# A minibinder on a beta-aryl ether cleaving enzyme

The binder covers a largely helical surface of a beta-aryl ether cleaving enzyme, a lignin degradation protein from Hyphomicrobiales. Nonpolar and aromatic side chains line this surface, with charged residues and an N-terminal strand along its borders. All structures here are modeled, so every effect on binding is a prediction, not a measurement.

Target sequence: MPVLDDDGRLIPDSFAIALYLEEAYPERPSLFNGEGGKALSRMVEGYSQMIVHPAIMRIALLDIHAILDEGDKAYFRQSREARLGKSFDVIAAGSEAEKAAFGAKLEPLRHMLKFQPFIGGETPLFADYIVFGALQWLRVCAGLAMLAADDPVIAWFERCLDLHESRGRTVTAA

Starting binder, 68 residues: DDDDLYLLLIMIITFSGLFDLTERVHLIPFPIPDGGRLRPLRVYFVNDDVVDDVDEDSLRRLVAAARR

Each variant changes the binder and is compared with the best design so far, initially the starting sequence.

## The first helix and the strands beside it

Tyr6→Arg + Arg39→Lys is predicted to be harmless, though no improvement. Binder residue 6 leaves target Leu21 and Tyr25 to hydrogen-bond with the backbone of Ser30 and Pro124. The new lysine, still positive, preserves the salt bridge to target Asp6.

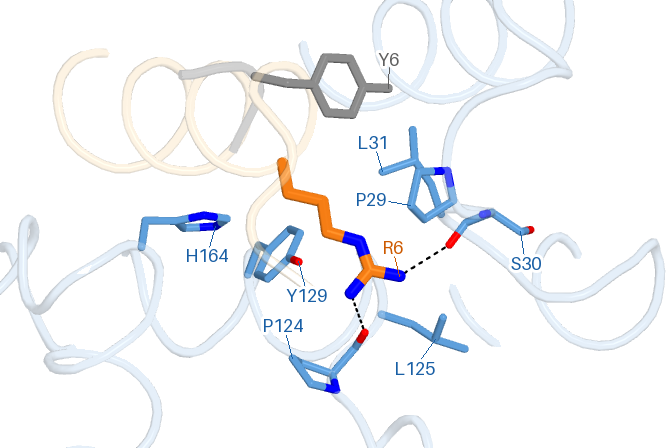
Tyr6→Arg near target Ser30, Pro124 and Tyr129, with the old binder laid onto the new pose (old side chain gray, new orange, target residues blue). Here and below, any dashes link polar atoms that lie close in one sampled model; the text counts only contacts that most of the models share.

Leu7→Gln + Arg39→Gln is expected to hurt. Binder Gln7 trades target Pro29 for a hydrogen bond to Tyr129, while neutral Gln39 loses both the salt bridge to target Asp6 and the hydrogen bond to Tyr25. Binder Asp20 also releases target Arg80, so lost charge pairing is a plausible cause.

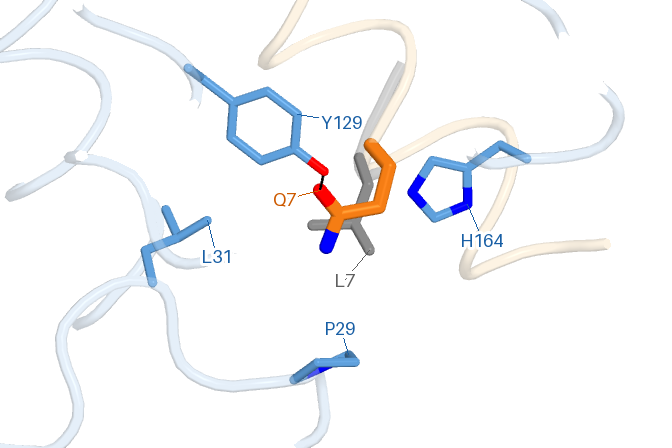
Leu7→Gln beside target Pro29, Tyr129 and His164.

Asp20→Leu + Pro33→Gln + Leu41→Phe is predicted to destabilize the complex. The pose shifts, binder Phe41 reaches target Leu21 and Tyr25, and the backbone of binder Gln33 bonds to target Arg28. These gains may not repay the salt bridges to target Arg80 and Arg83, which leucine cannot make.

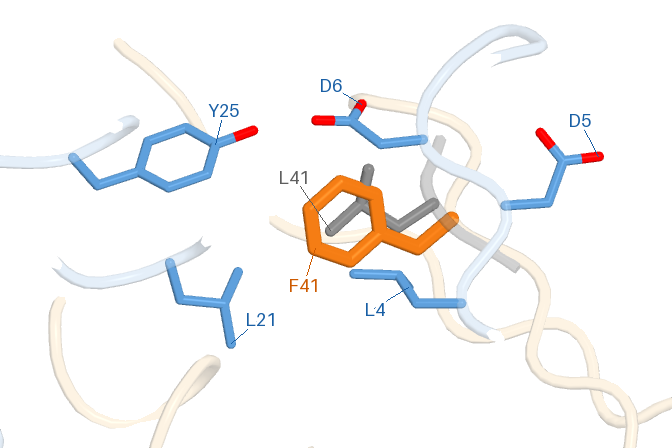
Leu41→Phe among target Leu4, Asp6, Leu21 and Tyr25.

With Ile13→Tyr + Leu21→Phe, predicted binding is essentially unchanged. In a shifted pose, binder Tyr13 leaves target Pro2 and Ile17, hydrogen-bonds to Ser14 and lies against Phe126 and Tyr129. Binder Phe21 occupies the same nonpolar pocket as leucine, formed by target Ile64, Leu68, Phe76 and Trp137.

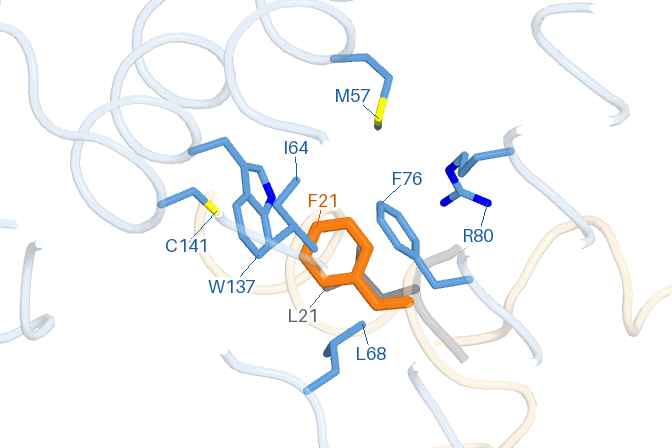
Leu21→Phe among target Ile64, Leu68, Phe76 and Trp137.

Glu23→Gly + Asp34→Tyr + Leu41→Tyr is predicted to be harmful. Binder residue 23 all but loses target Tyr75, and residue 34 lets go of target Tyr25, although the tyrosine at 41 now bonds to it. Both variants with a ring at 41 fare worse, but neither isolates that change.

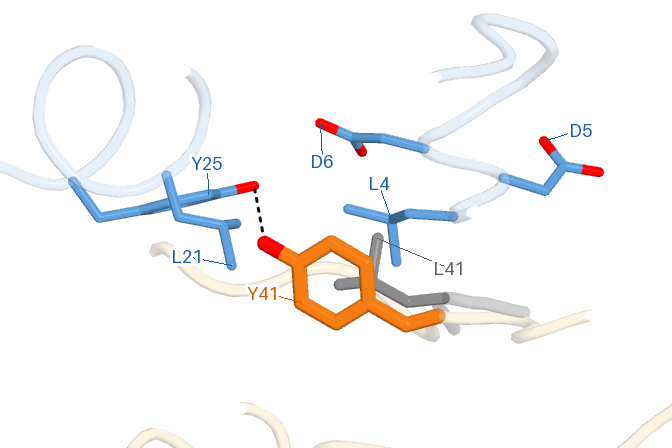
Leu41→Tyr beside target Leu4, Asp6 and Tyr25.

Leu9→Thr + Met11→Leu is expected to hurt. Binder residue 9 moves from target Leu21 to Leu31 and Phe126. Methionine had rested against target Tyr129 and Phe132, whereas its shorter, branched replacement finds no lasting partner, suggesting a cost in leaving those rings less covered.

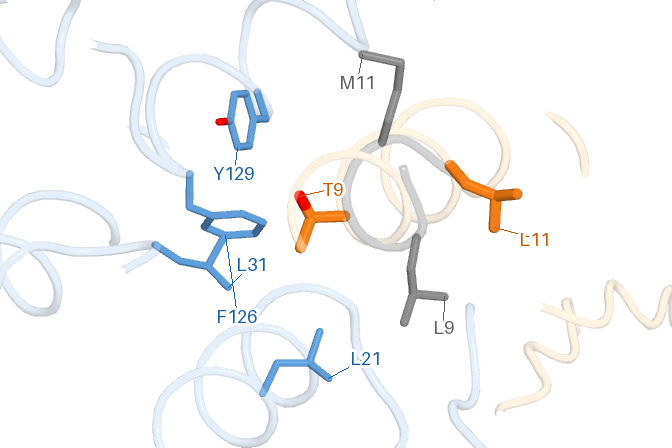
Leu9→Thr + Met11→Leu near target Leu21, Leu31, Phe126 and Tyr129, with the old binder laid onto the new pose.

Asp34→His + Val46→Ile is predicted to stabilize the complex and becomes the best design so far. Histidine keeps the contact with target Tyr25 and replaces a like-charge encounter with Glu27 by a hydrogen bond. Binder Ile46 meets target Met1 and Val3 just as valine did, making relief of repulsion the likelier explanation.

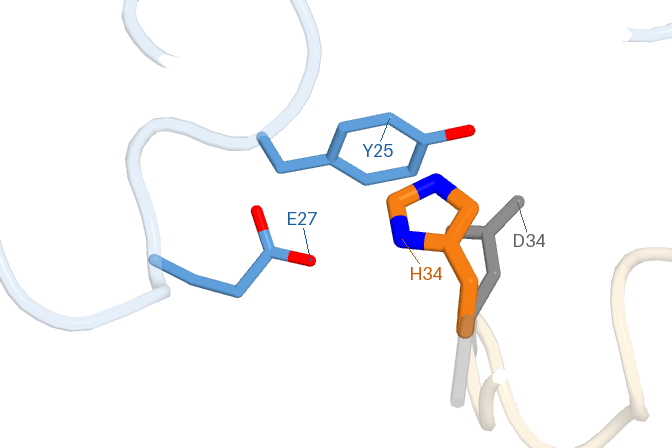
Asp34→His beside target Tyr25 and Glu27.

## Along the first helix and out to the second

On this new background, Leu7→Ala + Asp48→Glu is predicted to be neutral. The small alanine gives up target Pro29 but touches His164 and Arg167, and the longer glutamate settles against target Met1. Leucine seems dispensable at binder position 7.

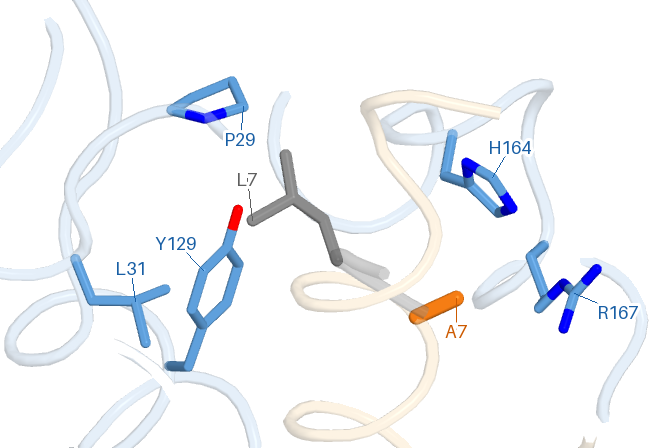
Leu7→Ala near target Pro29, His164 and Arg167.

Ser16→Val + Leu18→Met + Arg67→Ile is expected neither to help nor to hurt. Valine gains packing against target His53, and binder residue 18 remains without a stable partner. The salt bridge from binder Arg67 to target Asp5 disappears, so it is either minor or compensated.

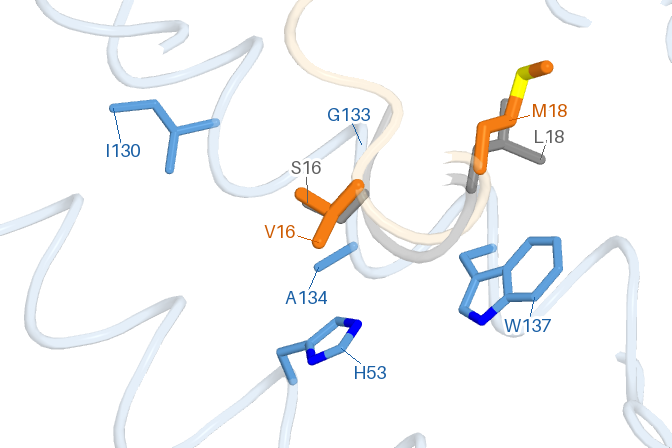
Ser16→Val + Leu18→Met near target His53, Gly133 and Trp137.

Leu7→Glu + Ile10→Phe + Leu21→Met is predicted to be helpful, and all three changes are carried forward. As the pose shifts, binder Glu7 forms a salt bridge with target Arg167. Binder Phe10 leaves target Leu31 and Phe126 to spread across Tyr129, Phe132, His164, Arg167 and Gly168, while methionine stays in the Ile64 pocket but loses Phe76. Charge pairing and broader aromatic packing may both contribute.

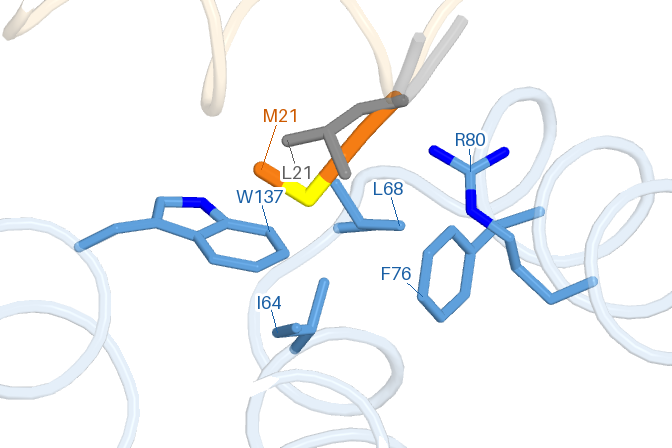
Leu21→Met among target Ile64, Leu68, Phe76 and Trp137.

Leu18→Met + Leu59→Ala is predicted to be harmless but brings no gain. Either side chain at binder position 18 only grazes target Trp137. In the second helix, alanine retains target Pro12 and also meets Val3, so bulk appears unnecessary there.

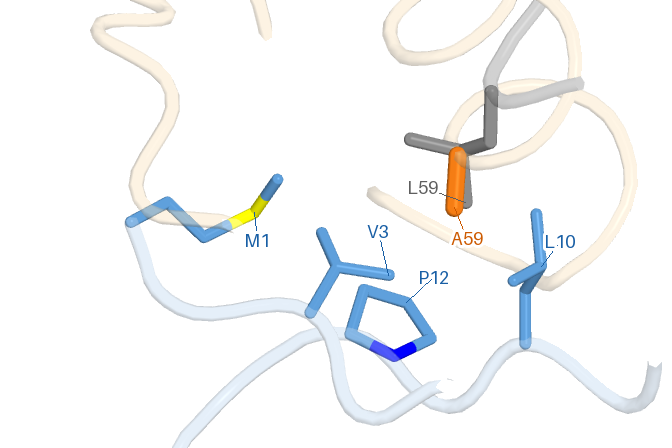
Leu59→Ala near target Val3, Leu10 and Pro12.

Phe15→Leu + Gly17→Pro is expected to help, giving a new best design so far. By now binder position 15 has no persistent target contact, whichever residue it holds. Glycine scarcely reached target Trp137, but proline packs against both it and His53. Although proline often disrupts helices, here its ring may fill space that glycine left empty.

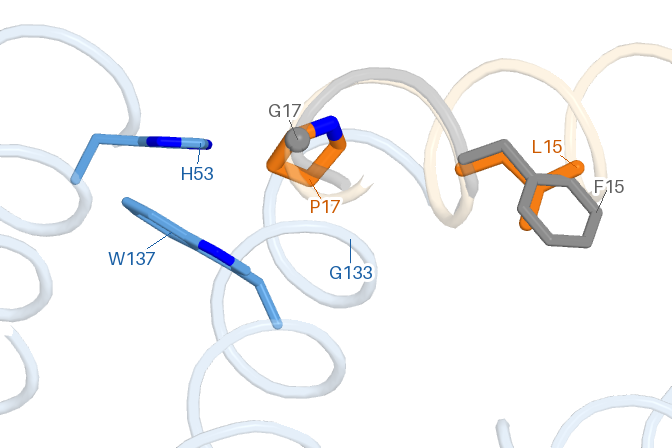
Gly17→Pro + Phe15→Leu near target His53, Gly133 and Trp137.

Glu23→Gly + Leu59→Ile leaves predicted stability about level. Binder residue 23 loosens its hold on target Tyr75, while isoleucine adds target Val3 and Leu10 to the existing Pro12 contact. Neither difference appears to matter much, unless they cancel.

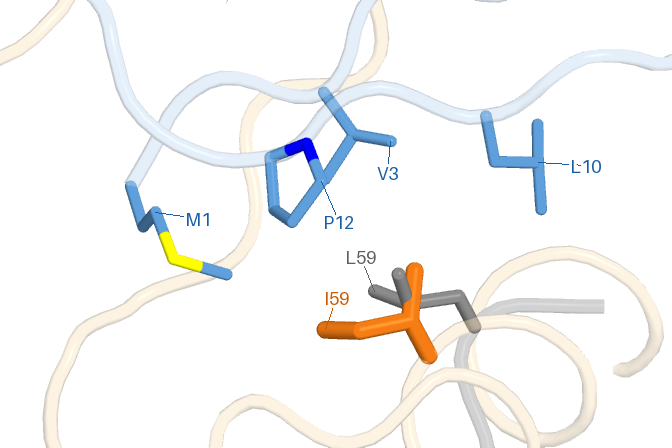
Leu59→Ile against target Val3, Leu10 and Pro12.

## The first helix and its charged ends

Asp4→Glu + Asp20→Ser + Glu23→Gly is predicted to destabilize the complex. Binder Glu4 preserves the salt bridge to target Arg28, and glycine at 23 was tolerated in the preceding variant. Suspicion falls on serine, which, like leucine earlier, keeps the backbone hydrogen bond to target Arg80 but loses the salt bridges to Arg80 and Arg83.

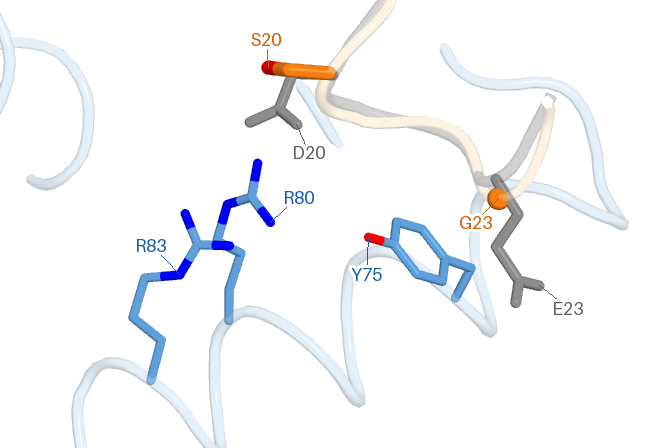
Asp20→Ser + Glu23→Gly near target Tyr75, Arg80 and Arg83.

Leu8→Pro + Leu9→Glu + Met21→Tyr is expected to hurt severely. No reliable pose emerges, so the new contacts are unknown. The original leucines covered target Leu21, with binder Leu9 also meeting Ala18, Leu31 and Phe126. Proline could break the helix, glutamate could bury a charge, and tyrosine's hydroxyl might not suit the Ile64 pocket.

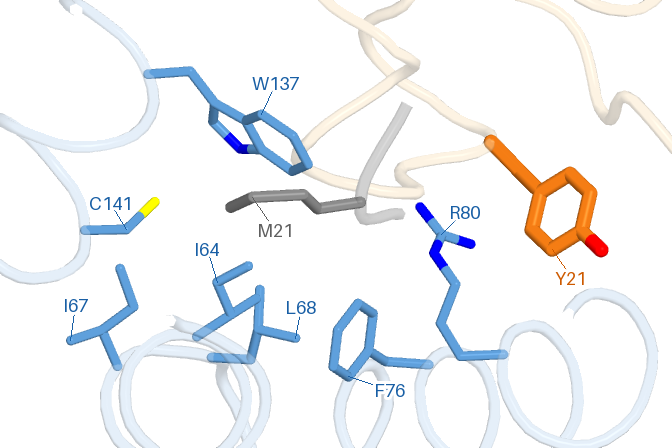
Met21→Tyr near target Ile64, Leu68 and Cys141, with the variant laid onto the earlier design's pose.

Ile13→Lys + Glu23→Gly is predicted to be neutral. Lysine's hydrocarbon stem keeps isoleucine's contacts with target Tyr129 and Ile130, trading Gly133 for Phe126, and its tip hydrogen-bonds to Ser14. Glycine again makes only faint contact with target Tyr75.

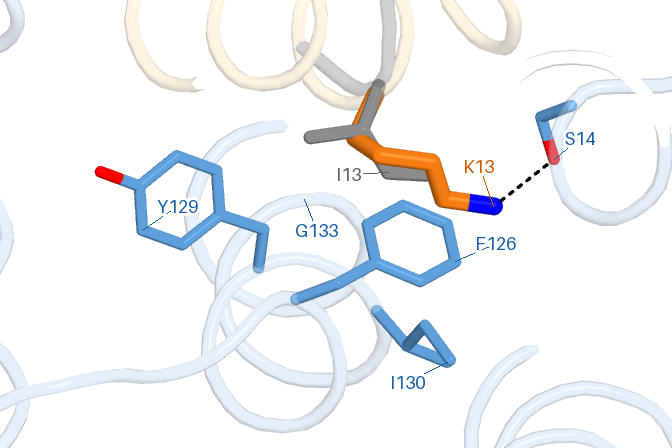
Ile13→Lys among target Ser14, Phe126, Tyr129 and Ile130.

For Asp4→Glu + Ile13→Lys, little change in binding is expected. Lysine repeats those contacts, and glutamate still pairs with target Arg28. This tolerance at binder position 4 further implicates Asp20→Ser in the earlier setback.

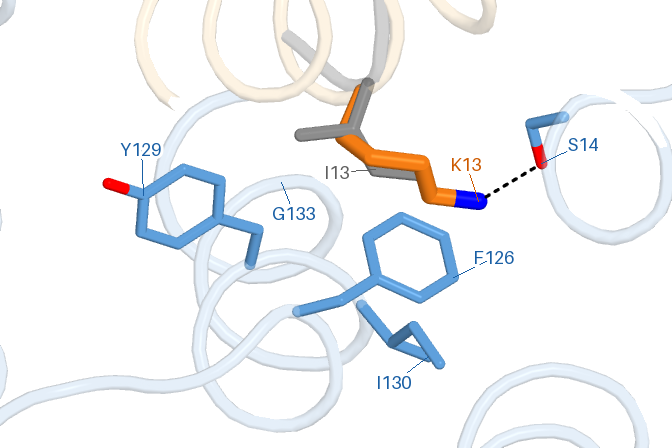
Ile13→Lys, in the variant carrying Asp4→Glu, beside target Ser14, Tyr129 and Ile130.

## The interface as a whole

The best design overall carries Leu7→Glu + Ile10→Phe + Phe15→Leu + Gly17→Pro + Leu21→Met + Asp34→His + Val46→Ile. It is predicted to bind far better than the starting design, with a confidently modeled interface.

Final binder: DDDDLYELLFMIITLSPLFDMTERVHLIPFPIPHGGRLRPLRVYFINDDVVDDVDEDSLRRLVAAARR

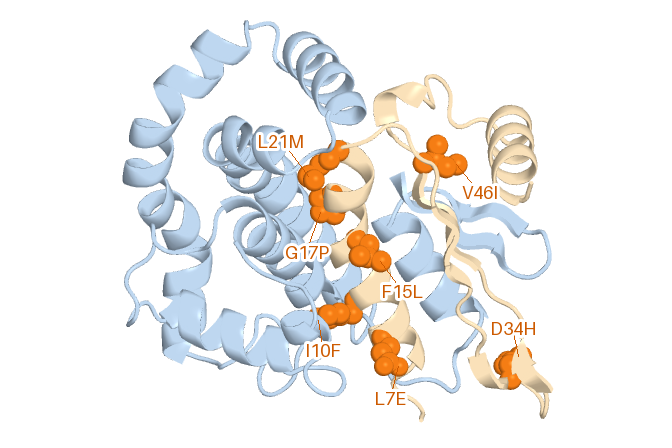
The final complex, target pale blue and binder pale orange, with side chains that differ from the start as orange spheres.

The predictions favor a first helix with a nonpolar face: leucines at binder positions 8 and 9, phenylalanine at 10 against target Tyr129 and Phe132, proline at 17 against His53 and Trp137, and methionine at 21 in the Ile64 pocket, where leucine and phenylalanine also fit. Since changes came in groups, these individual preferences are inferences.

Around that face, the predictions favor complementary charge: acids at binder positions 4, 7 and 20 for target Arg28, Arg167 and the Arg80/Arg83 pair, a positive residue at 39 for target Asp6, and histidine at 34 for target Glu27. Binder residues 42, 44 and 46 maintain backbone pairing with the target's N-terminal strand, while positions 13, 23 and 59 tolerate varied side chains.

The models argue against removing the charge at binder position 20 or 39 and against placing an acid beside target Glu27. More tentatively, they discourage rings at 41, threonine at 9 together with leucine at 11, and above all the combination of proline at 8, glutamate at 9 and tyrosine at 21.